The target is a plasmid stabilization system protein from Chloroflexota, possibly a single domain of it: MRPSRRYRFIFAPVTREHLAAIDRQYHGLIRDVLETQLRFEPLVAVRNRQPLKRPILGAEWKIRFGPGNRFRVFYRVDEGEGSVYILAIGEKRGNTLWIGGEEIVT

The starting binder was a nanobody, numbered sequentially along its chain: EVQLVESGGGLVQPGGSLRLSCAASGGTSSSYTTGWFRQAPGKEREFVAAISPKFGNTAYADSVKGRFTISADNSKNTAYLQMNSLKPEDTAVYYCAKEEFLEPTDWGQGTLVTVSS

The site centered on the target's Phe9 to Arg16, where a strand runs into a helix. The binder's CDR2 covered Ile10 and Pro13 and reached a neighboring surface bearing Arg76, Asp78, Glu81 and Tyr85. CDR3 lay against Phe9, Phe11, Arg16 and Arg31. All structures and shifts in binding described here were computed, and none was checked by experiment.

## Mutant 1: position 52

Ser52 to Asp, in CDR2, was predicted to be damaging. Both side chains rested on the target's Pro13, but the binder's Phe55 lost contact with target Arg76. A carboxylate probably suited this nonpolar spot poorly.

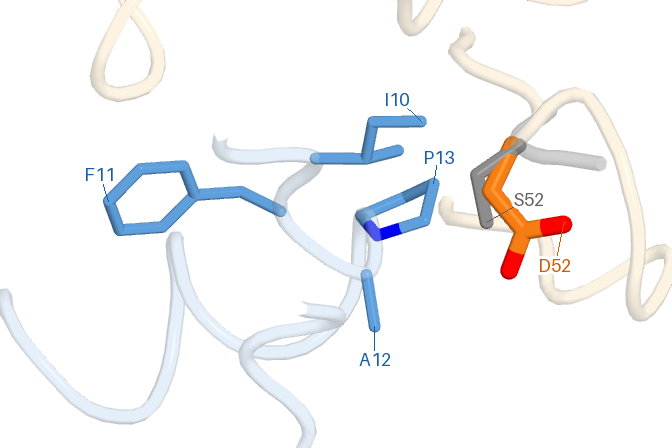
Ser52 to Asp beside target Ile10, Ala12 and Pro13, with the old side chain gray, the new one orange and target residues blue. These views use one predicted model apiece and draw its polar contacts as dashes; the description keeps to bonds found in a majority of the models.

## Mutant 2: position 55

Phe55 to Leu was strongly disfavored by the calculation. The ring had lain against the target's Arg76, Asp78 and Tyr85, and with leucine no reliable complex emerged. That surface may need a broad, flat partner.

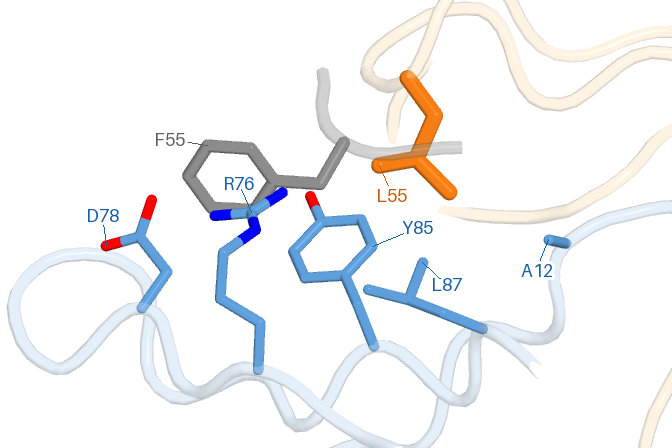
Phe55 to Leu near target Arg76, Asp78 and Tyr85.

## Mutant 3: positions 53, 58 and 59

Pro53 to Tyr, Thr58 to Trp and Ala59 to Trp gave a much poorer predicted binder. The original residues sat at the target's Ile10 and Pro13, with Thr58 only grazing the latter. The mutant could not be placed confidently, perhaps because the large rings crowded CDR2.

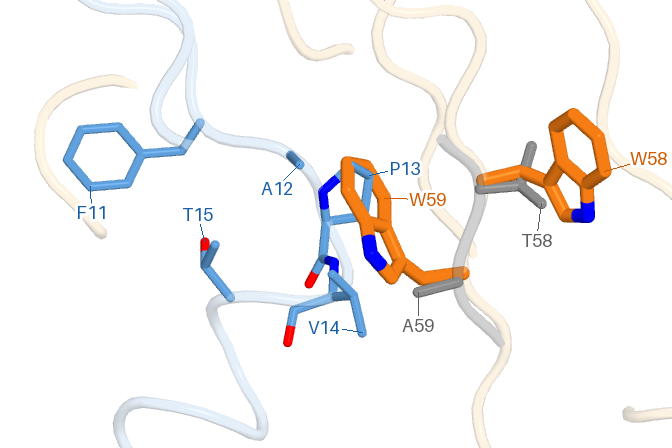
Thr58 to Trp and Ala59 to Trp, laid onto the earlier pose near target Pro13 and Val14.

## Mutant 4: position 101

Phe101 to Leu, in CDR3, was predicted to be severely damaging. Phenylalanine had nestled against the target's Phe9, Phe11 and Arg31. No dependable pose remained, suggesting that aromatic packing here helped anchor the loop.

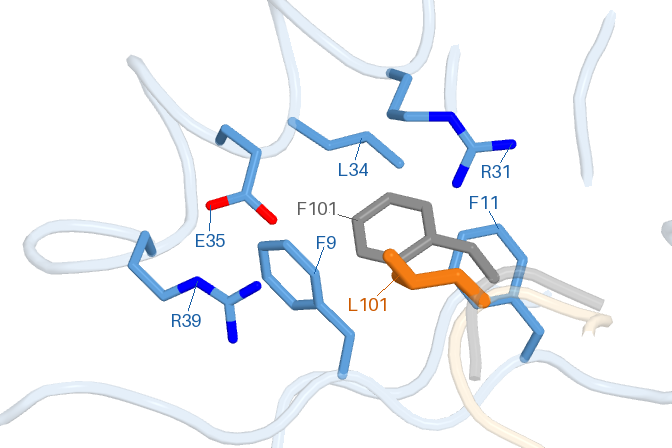
Phe101 to Leu near target Phe9, Phe11 and Arg31.

## Mutant 5: positions 31, 52 and 58

Ser31 to Asn, Ser52 to Leu and Thr58 to Ile were favored by the calculation and became the running best. Position 31 traded contact with the target's Arg8 for a hydrogen bond to Glu81. Leu52 reached beyond Pro13 to target Ile10, Ala12 and Tyr85, plausibly filling a hydrophobic hollow, while Ile58 stayed peripheral. The binder's Phe55 gained target Leu87, and Pro53 left Ile10. No single change could be credited.

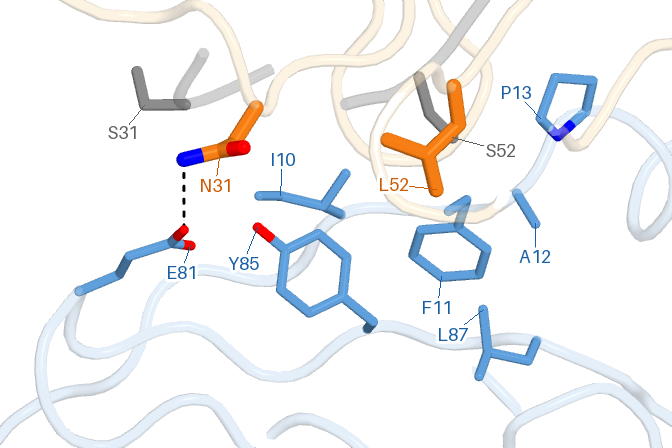
Ser31 to Asn and Ser52 to Leu with target Ile10, Pro13, Glu81 and Tyr85.

## Mutant 6: positions 33, 54 and 102

Thr33 to Ile, Lys54 to Arg and Leu102 to Phe produced a far poorer predicted binder, with no trustworthy pose. Thr33 had hydrogen-bonded to the target's Phe11 backbone, Lys54 had paired with Asp78 and Glu81, and Leu102 had lain on Phe11 and Arg16. Losing the threonine hydroxyl was one possible cause.

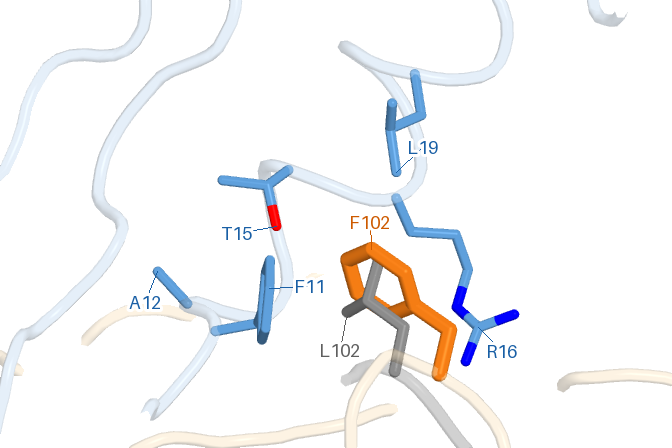
Leu102 to Phe near target Phe11 and Arg16.

## Mutant 7: positions 31, 52 and 101

The calculation strongly disfavored Asn31 to Lys, Leu52 to His and Phe101 to Tyr together. These changes altered the partners of the target's Glu81, the hollow by Pro13, and Phe9 and Phe11. The resulting complex was too uncertain to interpret.

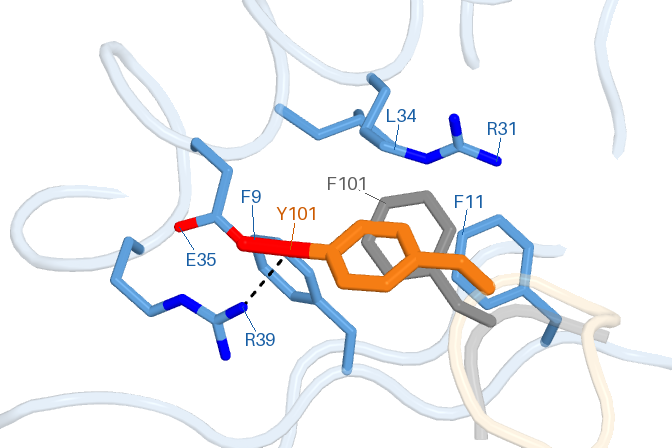
Phe101 to Tyr near target Phe9, Phe11 and Glu35.

## Mutant 8: position 101

Phe101 to Tyr alone was predicted to be advantageous and was carried forward. The ring kept its contacts with the target's Phe9, Phe11 and Arg31, and the hydroxyl added a hydrogen bond to Glu35. This apparently outweighed a lost salt bridge between binder Glu103 and target Arg31. It also pointed to Lys31, His52 or both as the previous mutant's problem.

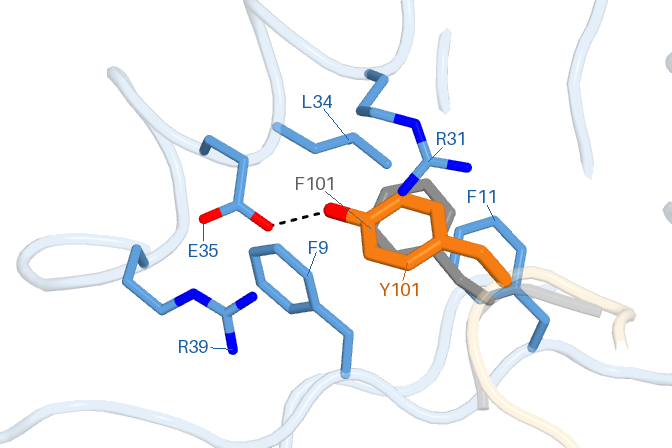
Phe101 to Tyr with target Phe9, Phe11, Arg31 and Glu35.

## Mutant 9: positions 52, 55 and 102

Leu52 to Gln, Phe55 to Ile and Leu102 to Ile were predicted to be very damaging. Gln52 lost the target's Ala12 and Tyr85, Ile55 lost Arg76 and Leu87, and Ile102 lost Arg16, including a backbone hydrogen bond. The binder's Tyr101 also slipped off target Phe11. New contacts, including those with target Leu19 and Arg39, evidently did not compensate.

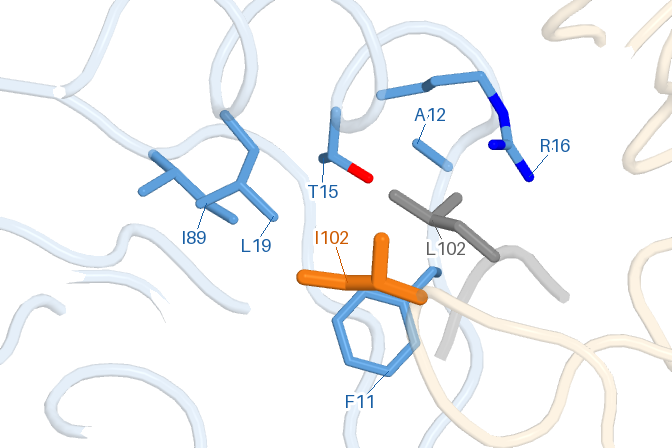
Leu102 to Ile near target Phe11, Arg16 and Leu19.

## Mutant 10: positions 32, 52 and 57

Tyr32 to His, Leu52 to Gly and Asn57 to Thr made a much poorer predicted binder. His32 gave up a faint contact with the target's Ile10, Gly52 only brushed Pro13, and Thr57 lacked asparagine's hydrogen bond to the Val14 backbone. Emptying the hollow probably contributed.

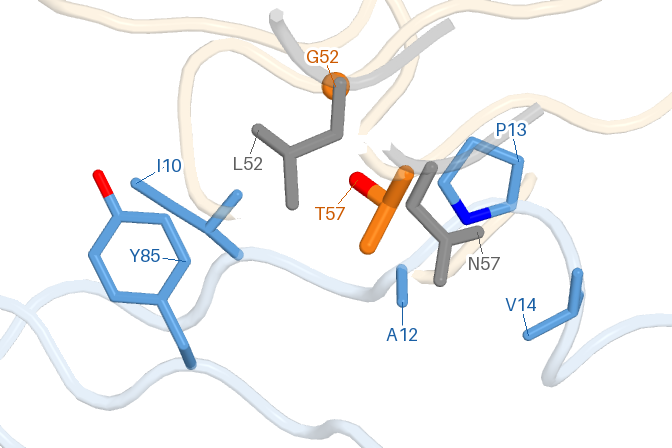
Leu52 to Gly and Asn57 to Thr near target Ile10, Pro13 and Val14.

## Mutant 11: positions 33, 50 and 51

Thr33 to Phe, Ala50 to Pro and Ile51 to Leu were heavily disfavored by the calculation, leaving no credible pose. The originals all lay by the target's Pro13. Phenylalanine could not supply threonine's side-chain hydrogen bond, and proline may have distorted the binder's strand.

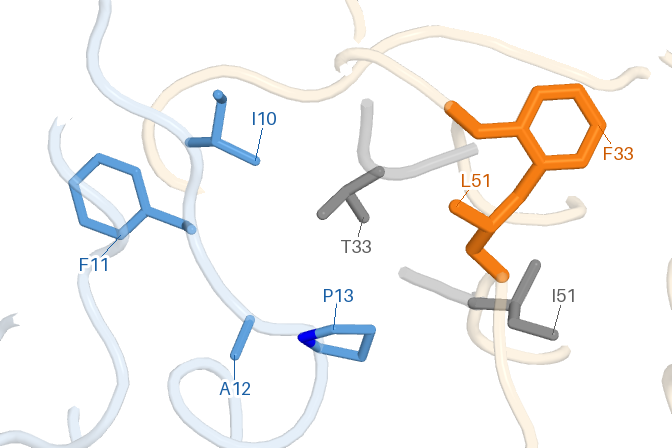
Thr33 to Phe and Ile51 to Leu, laid onto the earlier pose near target Phe11 and Pro13.

## Mutant 12: position 58

Ile58 to Leu was predicted to be tolerated, with about equal binding, so isoleucine stayed. Both only skimmed the target's Pro13 and Val14, probably too lightly for branching to matter.

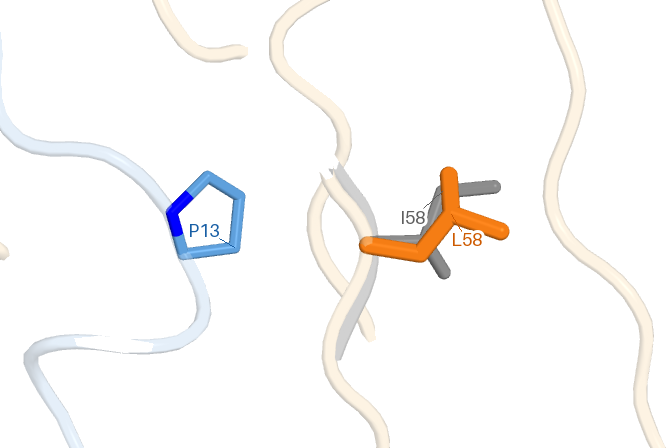
Ile58 to Leu beside target Pro13.

## Mutant 13: positions 31, 52 and 59

The calculation disfavored Asn31 to Ile, Leu52 to Pro and Ala59 to Leu. Ile31 added contact with the target's Ile10, and Leu59 with Glu17, but Pro52 retained only Pro13. The binder's Lys54 lost its salt bridge to target Glu81, and Phe55 left Leu87. Gains at the edges seemingly could not offset a looser center.

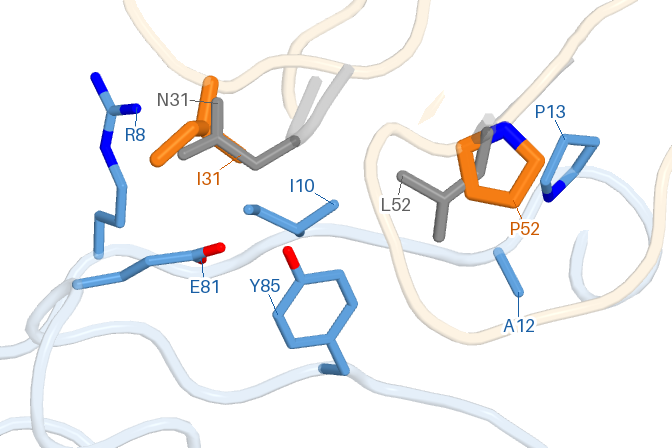
Asn31 to Ile and Leu52 to Pro near target Ile10, Pro13 and Glu81.

## Mutant 14: positions 29, 32 and 57

Ser29 to Val, Tyr32 to Phe and Asn57 to Ser gave a better predicted binder, which became the running best. Val29 made no lasting contact, and Phe32 still only grazed the target's Ile10. Ser57 packed less widely but kept the hydrogen bond to the target's Val14 backbone. The binder's Asn31 regained its hydrogen bond to target Glu81 and bonded through its backbone to Tyr85. CDR1 may have settled better, though the responsible change was unclear.

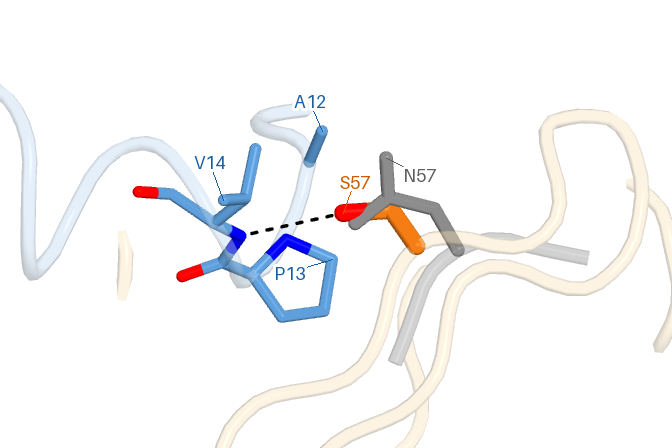
Asn57 to Ser beside target Ala12, Pro13 and Val14.

## Mutant 15: positions 50, 51 and 101

Ala50 to Phe, Ile51 to Phe and Tyr101 to Val were predicted to be highly damaging. They added bulk near the target's Pro13 and removed the ring and hydroxyl serving Phe9, Phe11 and Glu35. Either could explain why no convincing complex was found.

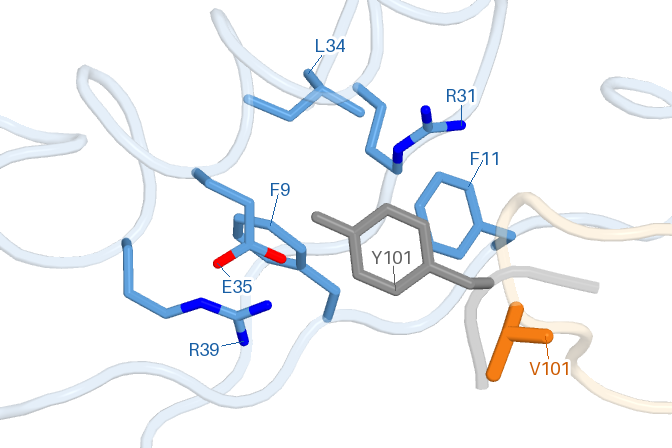
Tyr101 to Val near target Phe9, Phe11 and Glu35.

## Mutant 16: positions 31, 57 and 103

Asn31 to Gly, Ser57 to Phe and Glu103 to His were strongly disfavored by the calculation. Gly31 lost the hydrogen bonds to the target's Glu81 and Tyr85. Phe57 reached target Pro13 and Leu87 but lost the bond to Val14, while position 103 remained uninvolved. The extra packing appeared a poor exchange for those polar links.

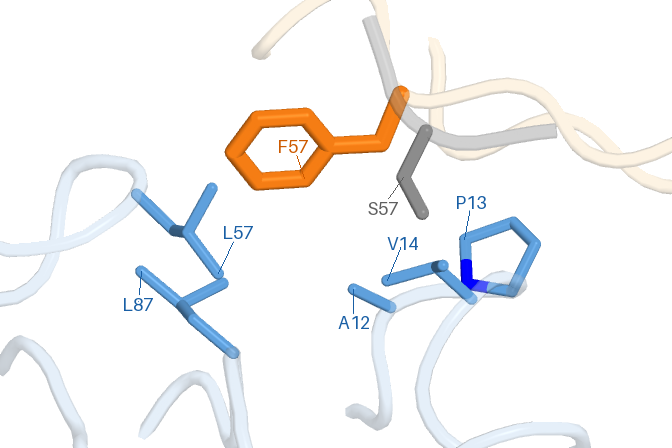
Ser57 to Phe near target Pro13, Val14 and Leu87.

## Mutant 17: positions 54, 100 and 102

Lys54 to Arg, Glu100 to Gln and Leu102 to Arg yielded a poorer predicted binder. Arg54 kept the salt bridges to the target's Asp78 and Glu81 and added a hydrogen bond to Tyr85, but approached Arg76. Arg102 gave up leucine's packing and lay near target Arg16, while Gln100 merely brushed Phe9. Repulsion between like charges was a likely cost.

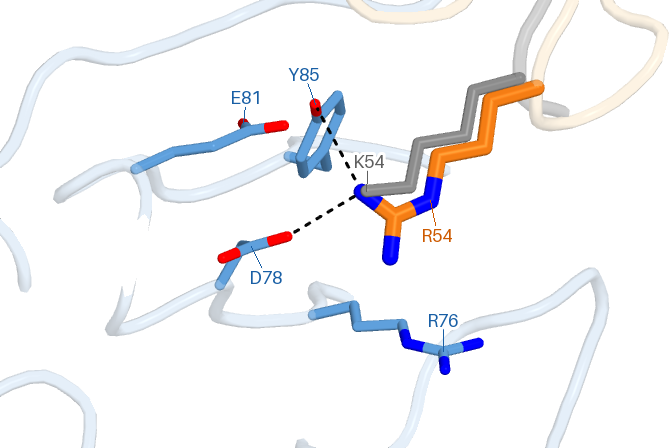
Lys54 to Arg among target Arg76, Asp78, Glu81 and Tyr85.

## Mutant 18: position 101

Tyr101 to Leu was predicted to be damaging. Leucine still touched the target's Phe9 and Phe11 but lost Arg31 and the hydrogen bond to Glu35. As in mutant 4, hydrophobicity alone seemed insufficient here.

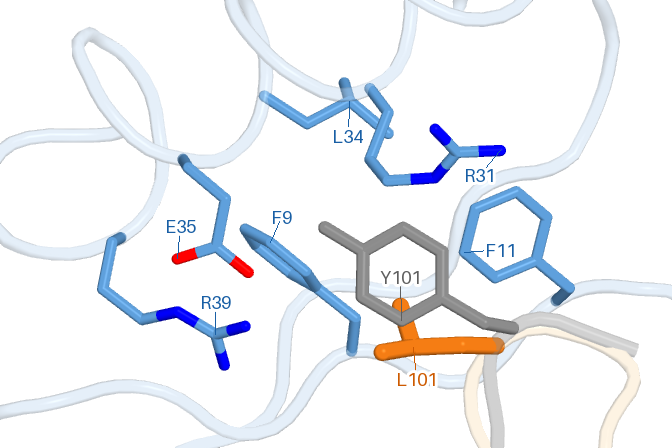
Tyr101 to Leu near target Phe9, Phe11, Arg31 and Glu35.

## The overall best

Mutant 14 was a far better predicted binder than the start, with a confidently modelled interface. It carried Ser29 to Val, Ser31 to Asn, Tyr32 to Phe, Ser52 to Leu, Asn57 to Ser, Thr58 to Ile and Phe101 to Tyr.

Its sequence was: EVQLVESGGGLVQPGGSLRLSCAASGGTVSNFTTGWFRQAPGKEREFVAAILPKFGSIAYADSVKGRFTISADNSKNTAYLQMNSLKPEDTAVYYCAKEEYLEPTDWGQGTLVTVSS

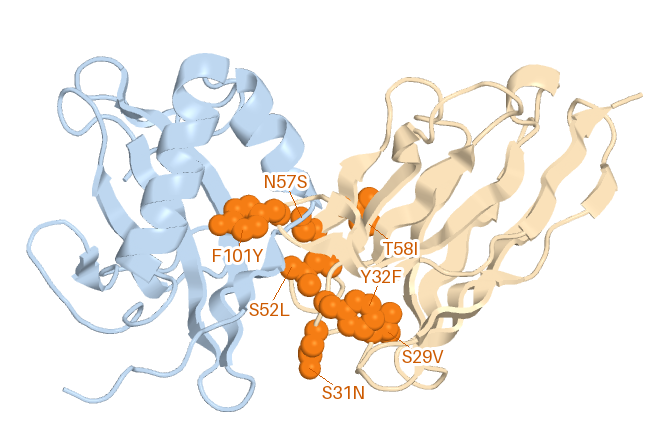
The final complex, with the target pale blue, the binder pale orange and side chains differing from the start as orange spheres.

## What the target wants

The clearest predictions favored aromatic rings at binder positions 55 and 101: phenylalanine against the target's Arg76, Tyr85 and Leu87, and tyrosine against Phe9, Phe11 and Arg31, with its hydroxyl reaching Glu35.

Less certainly, since the evidence came mostly from combined changes, they favored leucine at 52 in the hollow by target Pro13 and at 102 against Phe11 and Arg16. Small polar residues suited positions 31, 33 and 57, where asparagine bonded to target Glu81, and threonine and serine to the exposed backbone. Lys54 paired with the target's Asp78 and Glu81. The binder's Phe47 and Glu99, both contacting target Arg16, were never varied.

The predictions argued against aliphatic replacements for either ring, an acid at 52, large rings crowding the target's Pro13, and arginines close to its Arg16 or Arg76.